The target is a protein containing an N-acetyltransferase domain, and the binder is a nanobody. The site spans several strands of the target, their neighboring loops and the edge of a helix.

Target sequence: MTEYKDSLAESFKAGVTTVRNDKFHRYELHVDGELAVISQFLDKPGHIDFIHTETKPQFNGQGLAKVLAHFALDDVVASGKRIIPHCPYIAAYLKKHEGYEQDVDWPAEMPVGEPDNE

Starting nanobody: QVQLQESGGGLVQAGGSLRLSCKASGITLSDYSMTWYRQAPGKERELVALIFTDGRIFTVDSVKGRFTISRDNVQNTVYLEMNNLKPEDTAVYYCNALDRFTLEDYWGQGTQVTVSS

Computed backbone of the complex, before any changes:
């Protein structure tokens, strides 16, 4: 049996914790106990559908959303589910970082700022 | 003192319609992502629909085409229009406001929707 030894170690900067919160349907990153980044999802049969990522402004520019994205995508794959990147941040992350290509179902349509279809 | 007050719930026959309202006070809705959640007895709370600060809308597959979320920033109110209701839509519906700057969220007390067959 092979131990899981990949980039999880890279996600553990001093004071940083990542967790999946099923009660609120989101992945969370905390810095010294303060919630700093969220990635919201829908748990679908066979899929985790990422819909939104947000970083508190005082934590912008520190690469924290990237850390959370890495943790969240690895967790989804480890659970045997596929990724739907409706979230613009996760979609951009997937285009820049190799390794998930076989695990992603790209949506035909991204969320828009107006009512669907008109 | 942020307050969210849901209304518009009730008893309706299958196939019927309801419009839920979530009136906010103490906040300006344009700074918040607004979400409707629901919780059926003995089940976990689940996301139903959301509208982001930039106006993007997302609706879960189980209600897509039947439920529509919208926002009125003048009245400081978010709506959930529910059509073709089914017994499995029976739940307490909660309005949630997420501050895009602090990531703090606020919850209403909920409004009951009961769909009889």
């Amino acid at each position: 049996m092979t131990e899981y030894k990949d980039s999880l170690a890279e996600s553990f900067k001093a004071g940083v914790t990542t967790v999946r919160n099923d009660k609120f349907h989101r992945y969370e990153l905390h810095v010294d106990g303060e919630l700093a980044v969220i990635s919201q999802f829908l748990d679908k049969p066979g899929h985790i559908d990422f819909i939104h990522t947000e970083t508190k402004p005082q934590f912008n520019g520190q690469g924290l959303a990237k850390v959370l994205a890495h943790f969240a995508l690895d967790d989804v794959v480890a659970s045997g589910k596929r990724i739907i990147p409706h979230c613009p941040y996760i979609a951009a992350y997937l285009k820049k970082h190799e390794g998930y290509e076989q695990d992603v179902d790209w949506p035909a349509e991204m969320p828009v700022g107006e009512p669907d279809n008109e | 003192q942020v307050q969210l007050q849901e209304s518009g719930g009730g008893l309706v026959q299958a196939g019927g319609s309801l419009r839920l309202s979530c009136k906010a006070s103490g906040i300006t809705l344009s700074d918040y992502s607004m979400t409707w959640y629901r919780q059926a007895p003995g089940k976990e709370r689940e996301l139903v629909a959301l509208i982001f600060t930039d106006g993007r809308i997302f609706t879960v597959d189980s209600v897509k085409g039947r439920f529509t979320i919208s926002r009125d920033n003048v009245q400081n109110t978010v709506y959930l229009e529910m059509n073709n209701l089914k017994p499995e839509d029976t739940a307490v519906y909660y309005c949630n406001a997420l501050d895009r700057f602090t990531l703090e969220d606020y919850w209403g007390q909920g409004t009951q929707v009961t769909v009889s067959s």

All structures and binding outcomes described here are computed, not measured. Residues are numbered sequentially along each chain, without an antibody numbering scheme. Every swap is in the binder, and each variant is compared with the baseline, the best design so far. The first baseline is the starting nanobody, which cannot be placed reliably on the target.

Variant 1 makes the swaps F52P in CDR2 and F101W in CDR3, and predicted affinity increases greatly. A defined pose emerges, with binder P52 against target I51 and H52 and binder W101 against target P57. Proline may steady CDR2, while tryptophan offers a broad surface, but their contributions cannot be separated. This becomes the baseline.

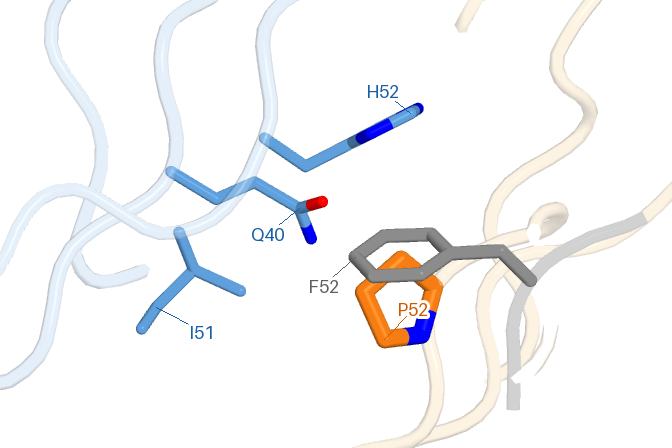
F52P beside target Q40, I51 and H52, with the old side chain gray, the new one orange and target residues blue. Each close-up shows one of several predicted models, with close polar atoms joined by dashes; the text follows the consensus of the predictions, so the two can differ.

Variant 2 combines D54S, D99H and L103F, for a large predicted loss. No reliable pose remains. Binder D54 only grazed target H52 and D99 had no steady partner, whereas L103 lay across a largely nonpolar patch, target L35 to I38 and K56. That makes L103F a suspect, though an unproven one.

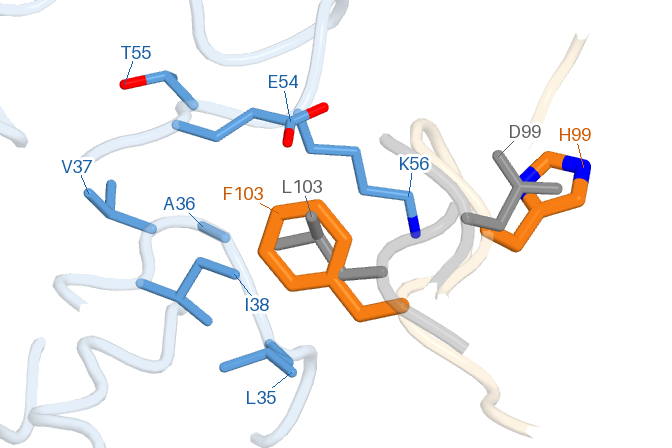
L103F and D99H, shown with target L35 to I38 and E54 to K56.

With F58M and L98P, variant 3 comes out far behind in the prediction. Its placement is uncertain. Binder F58 rested on target I51 and H86, and L98 on target I38. Methionine lacks the flat ring, and proline restricts the CDR3 backbone, so either could be responsible.

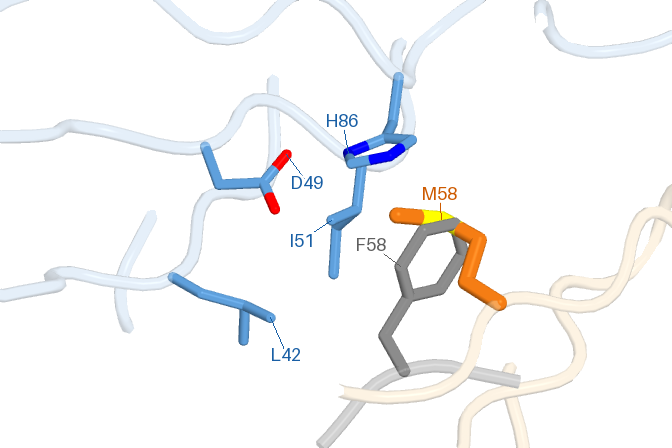
F58M near target L42, D49, I51 and H86.

Variant 4 carries P52L, W101L and L103F, and predicted affinity decreases sharply. Binder L101 still meets target P57, and F103 covers the patch and reaches target E54 and T55. However, L52 keeps only target H52, and hydrogen bonds from binder S33, Y37 and T53 disappear. Broader coverage by one residue apparently cannot offset a looser fit elsewhere.

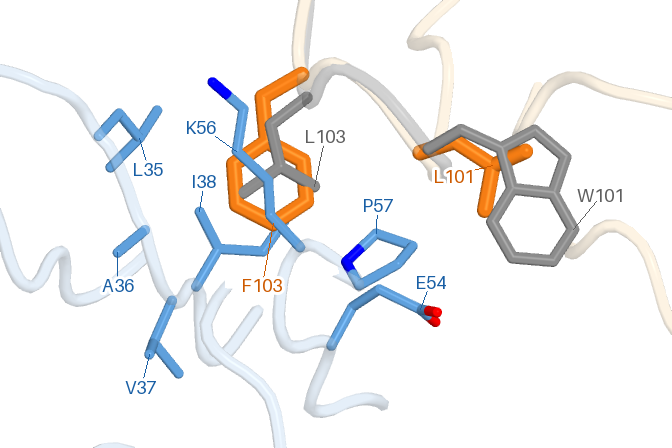
L103F and W101L with target L35 to I38, E54, K56 and P57.

S33N, F58H and R100Y give variant 5 a large predicted loss. The model no longer settles on a pose. The swaps disturb binder S33's hydrogen bond to target Q40, F58's nonpolar contact, and R100's salt bridge to target E54, which uncharged tyrosine cannot form. Any of these may matter.

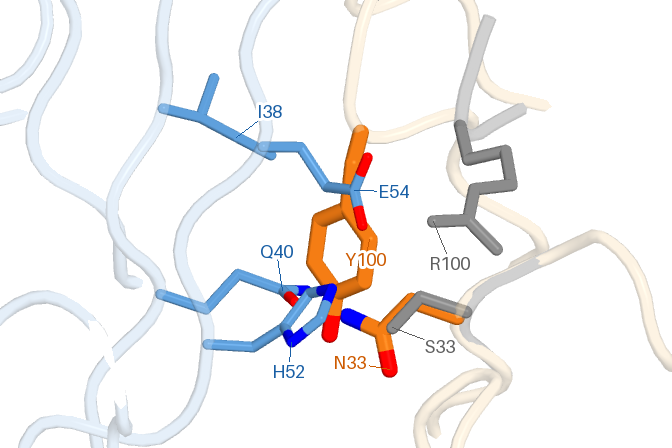
R100Y and S33N laid onto the earlier pose, with target I38, Q40, H52 and E54.

Variant 6, with T35I and T102A, falls far behind in the prediction. Neither threonine had much contact to lose, yet the pose shifts. Binder I35 brushes target Q40, and the A102 backbone bonds to target R26, while binder Y37, L47 and P52 lose contacts with target F24, H25 and I51, respectively. The cost may lie in this repositioning.

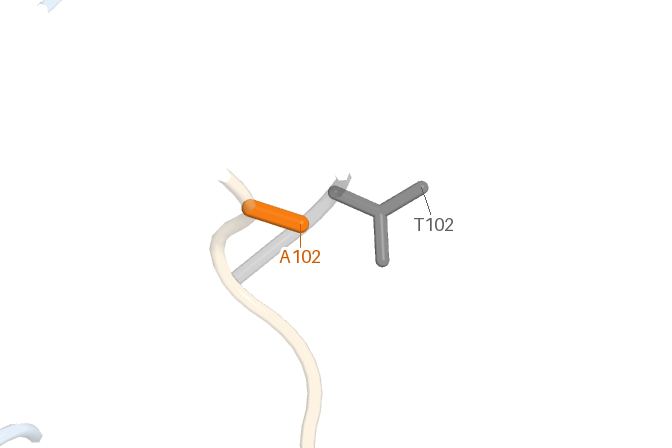
T102A, with the old binder laid onto the new pose and no target residue near enough to draw.

Variant 7 pairs L50I with W101Y, and predicted affinity increases. Binder position 50 still touches target I51, and position 101 still touches target P57, while binder P52 loses its contact with target I51. These contacts do not explain the gain. Both swaps enter the baseline.

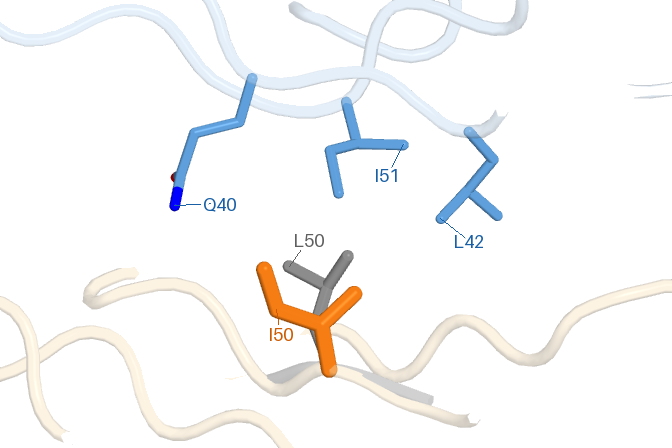
L50I among target Q40, L42 and I51.

Variant 8 introduces Y101W and L103N and comes out behind in the prediction. The pose shifts, and binder W101 moves onto the patch that L103 occupied, covering target L35 to I38 and E54 to K56. Binder N103 instead meets target F24 and hydrogen-bonds to R26. Hydrogen bonds lost by binder Y37 and T53 may outweigh these additions.

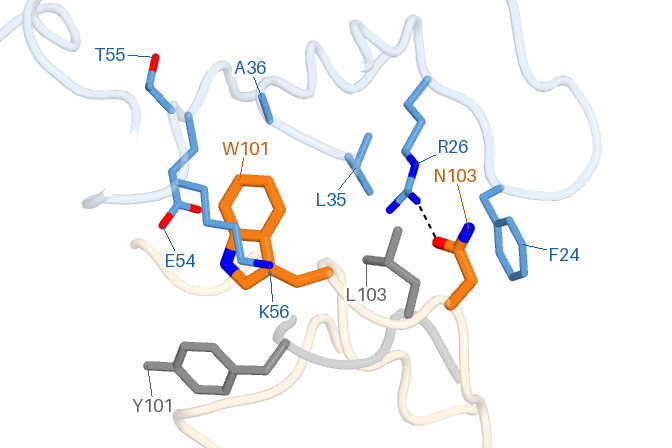
L103N and Y101W with target F24, R26, L35, A36 and E54 to K56, the old binder laid onto the new pose.

In variant 9, R100N, Y101W and L103K bring a predicted gain. Binder W101 again takes the patch. K103 lies against target F24, forms a salt bridge with E28 and hydrogen-bonds to H30, a good use of lysine's long chain and charged tip. Binder N100 gives up the bridge to target E54 but touches I38 and bonds through its backbone to R26. Binder Y37 and D54 gain hydrogen bonds to target H25 and H52. Since variant 8 also had W101, the difference between them lies at positions 100 and 103. All three swaps join the baseline.

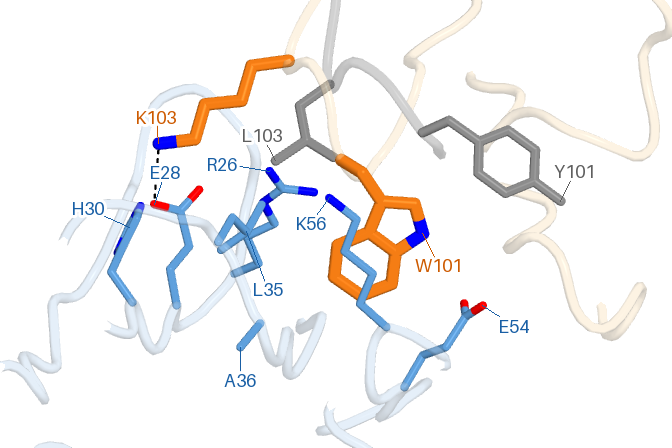
L103K and Y101W with target R26, E28, H30, L35, A36, E54 and K56, the old binder laid onto the new pose.

Variant 10 has S33D, F58L and L98F, and predicted affinity decreases steeply. No dependable pose is found. Aspartate puts a charge where binder S33 bonded to target Q40, leucine removes the ring beside target I51 and H86, and phenylalanine adds bulk beside target F24. The individual effects remain unresolved.

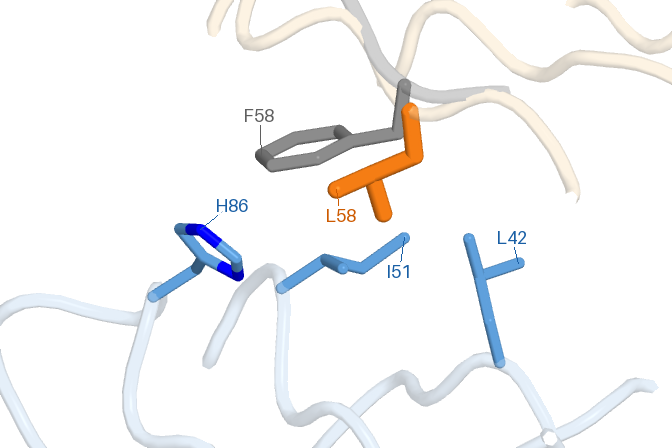
F58L laid onto the earlier pose, near target L42, I51 and H86.

D54N, F58L and W101R leave variant 11 far behind in the prediction. It too lacks a clear placement. Arginine plausibly suits the nonpolar patch poorly, particularly beside positive target K56, but the swaps also alter binder D54's partnership with target H52 and remove F58's ring.

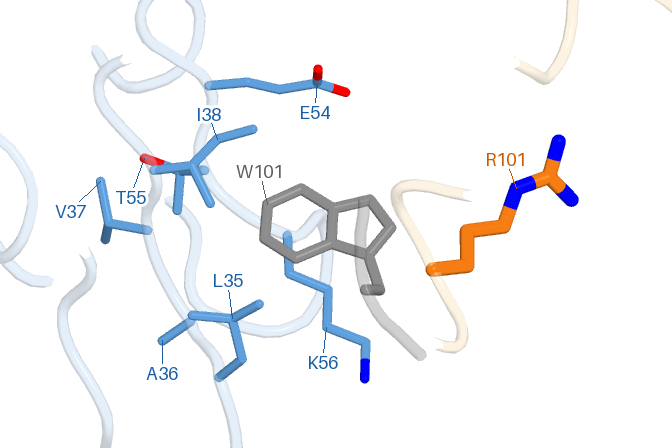
W101R laid onto the earlier pose, with target L35 to I38 and E54 to K56.

Variant 12 brings together L29F, W101L and K103L, with a large predicted loss. The binder adopts a different pose, in which L103 reclaims the patch and L101 retreats to target P57. The polar links to target E28 and H30 vanish, and binder position 29 makes no steady contact before or after. Tryptophan and lysine seem to use this surface better than two leucines.

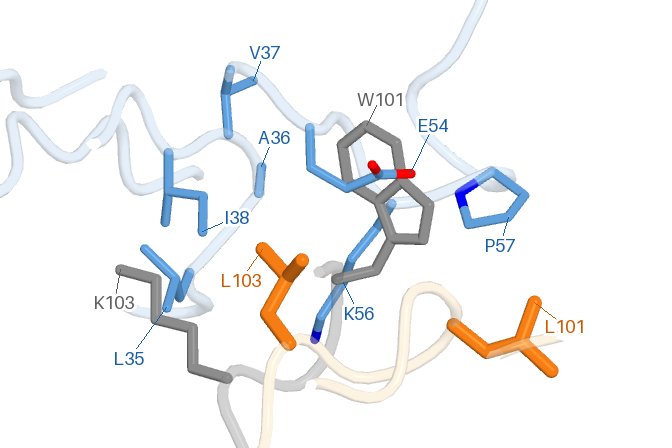
K103L and W101L with target L35 to I38, E54, K56 and P57, the old binder laid onto the new pose.

Variant 13 alters CDR2 with T53S, D54N and F58R, and predicted affinity decreases greatly. Binder S53 keeps the hydrogen bond to target E54, but neither it nor N54 bonds to target H52, and R58 only skims target I51. Binder R56, itself unchanged, loses its bonds to the backbone of target I51 and H86, suggesting that these CDR2 contacts support one another.

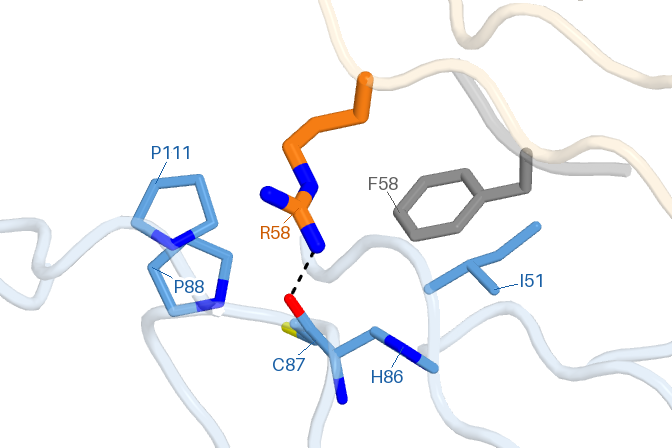
F58R with target I51, H86, C87, P88 and P111, the old binder laid onto the new pose.

With I50L and W101Q, variant 14 comes out behind in the prediction. The pose shifts, and binder L50 touches target H52 instead of I51. Binder Q101 hydrogen-bonds to the backbone of target L35 and touches K56 but leaves most of the patch, probably a poor trade for a large ring. Binder D54 also approaches the like-charged target E54.

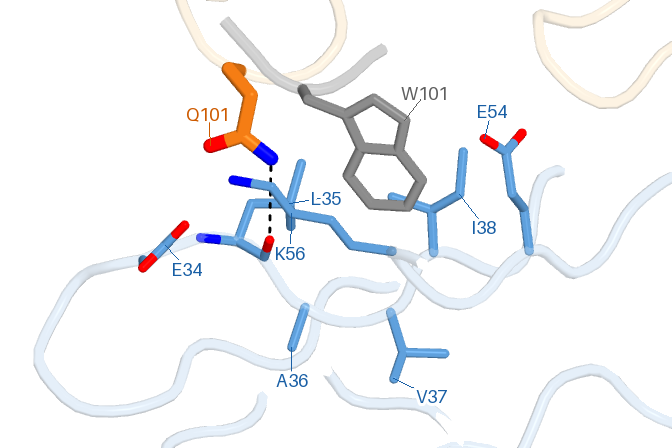
W101Q beside target E34 to I38, E54 and K56.

Variant 15 contains R56Y and N100D, and the predicted loss is large. Binder Y56 keeps contact with target P88 and reaches P111 to G113, but lacks arginine's hydrogen bonds to the backbone of target I51 and H86. Binder D100 gains a salt bridge to target R26, yet both it and D54 sit near target E54. Lost bonds and charge repulsion plausibly outweigh the new contacts.

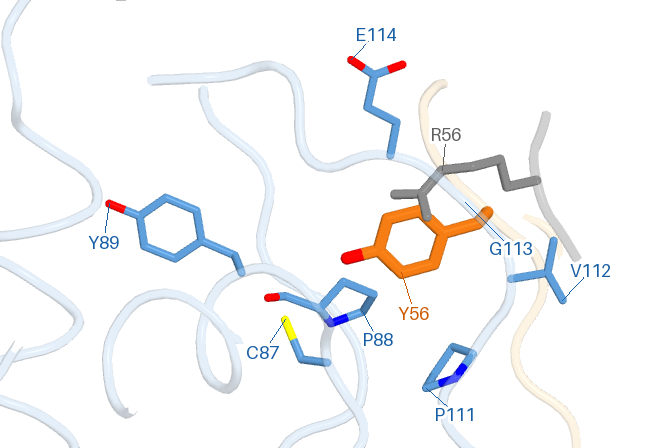
R56Y with target C87 to Y89 and P111 to E114, the old binder laid onto the new pose.

P52L, N100R and W101F put variant 16 far behind in the prediction. Binder R100 restores the salt bridge to target E54, but the smaller F101 ring misses target A36, V37 and T55. As in variant 4, binder L52 loses target I51, and hydrogen bonds from binder S33 and T53 disappear. The repetition suggests that proline helps position those residues.

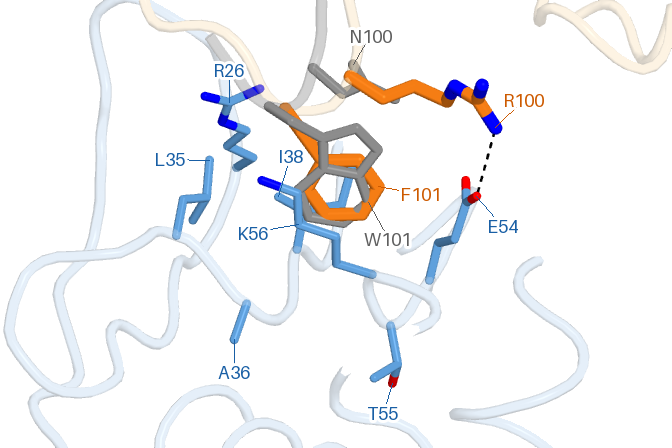
W101F and N100R with target R26, L35, A36, I38 and E54 to K56.

Variant 17 applies S33D, K103E and D105N, and predicted affinity decreases sharply. The pose becomes uncertain. Binder D105 scarcely reached target F24, but K103E reverses the charge that paired with target E28, making repulsion a likely contributor. S33D may also disturb the bond to target Q40.

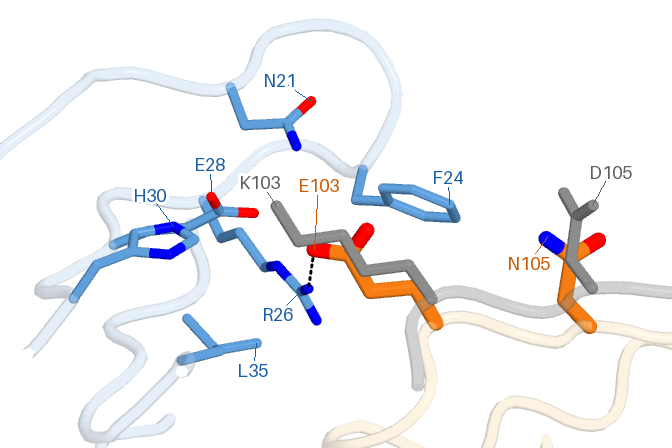
K103E and D105N with target N21, F24, R26, E28, H30 and L35.

The best design overall is variant 9, which is far ahead of the start in the prediction and has a confidently modelled interface. Its net swaps are L50I, F52P, R100N, F101W and L103K.

Final nanobody: QVQLQESGGGLVQAGGSLRLSCKASGITLSDYSMTWYRQAPGKERELVAIIPTDGRIFTVDSVKGRFTISRDNVQNTVYLEMNNLKPEDTAVYYCNALDNWTKEDYWGQGTQVTVSS

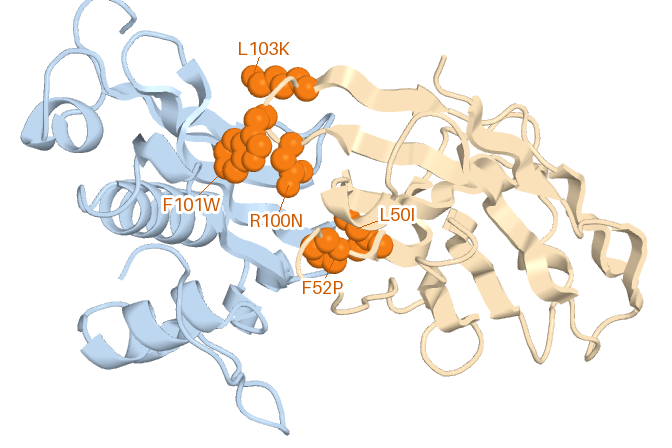
The final complex, with the target pale blue, the binder pale orange and side chains that differ from the start as orange spheres.

In CDR3, the predictions favor a large aromatic at binder position 101 over target L35 to I38 and E54 to K56, together with a long, positive side chain at 103 reaching target F24, E28 and H30. Neutral N100 and nonpolar L98 accompany them. In CDR2, they favor nonpolar I50, rigid P52 and aromatic F58 around target I51, hydrogen-bonding T53 and D54 at target H52, and R56 bonding to the target backbone. Binder S33, Y37, L47 and D61 complete the interface at target Q40, H25, L42 and K44.

Changes to avoid, by these predictions, include added negative charge near target E28 or E54, a smaller or polar residue on the nonpolar patch, and new contacts that cost existing hydrogen bonds. Every variant replacing binder S33, P52 or F58 suffers a large predicted loss. Because swaps always come in groups, the evidence supports this combination more firmly than any single residue in it.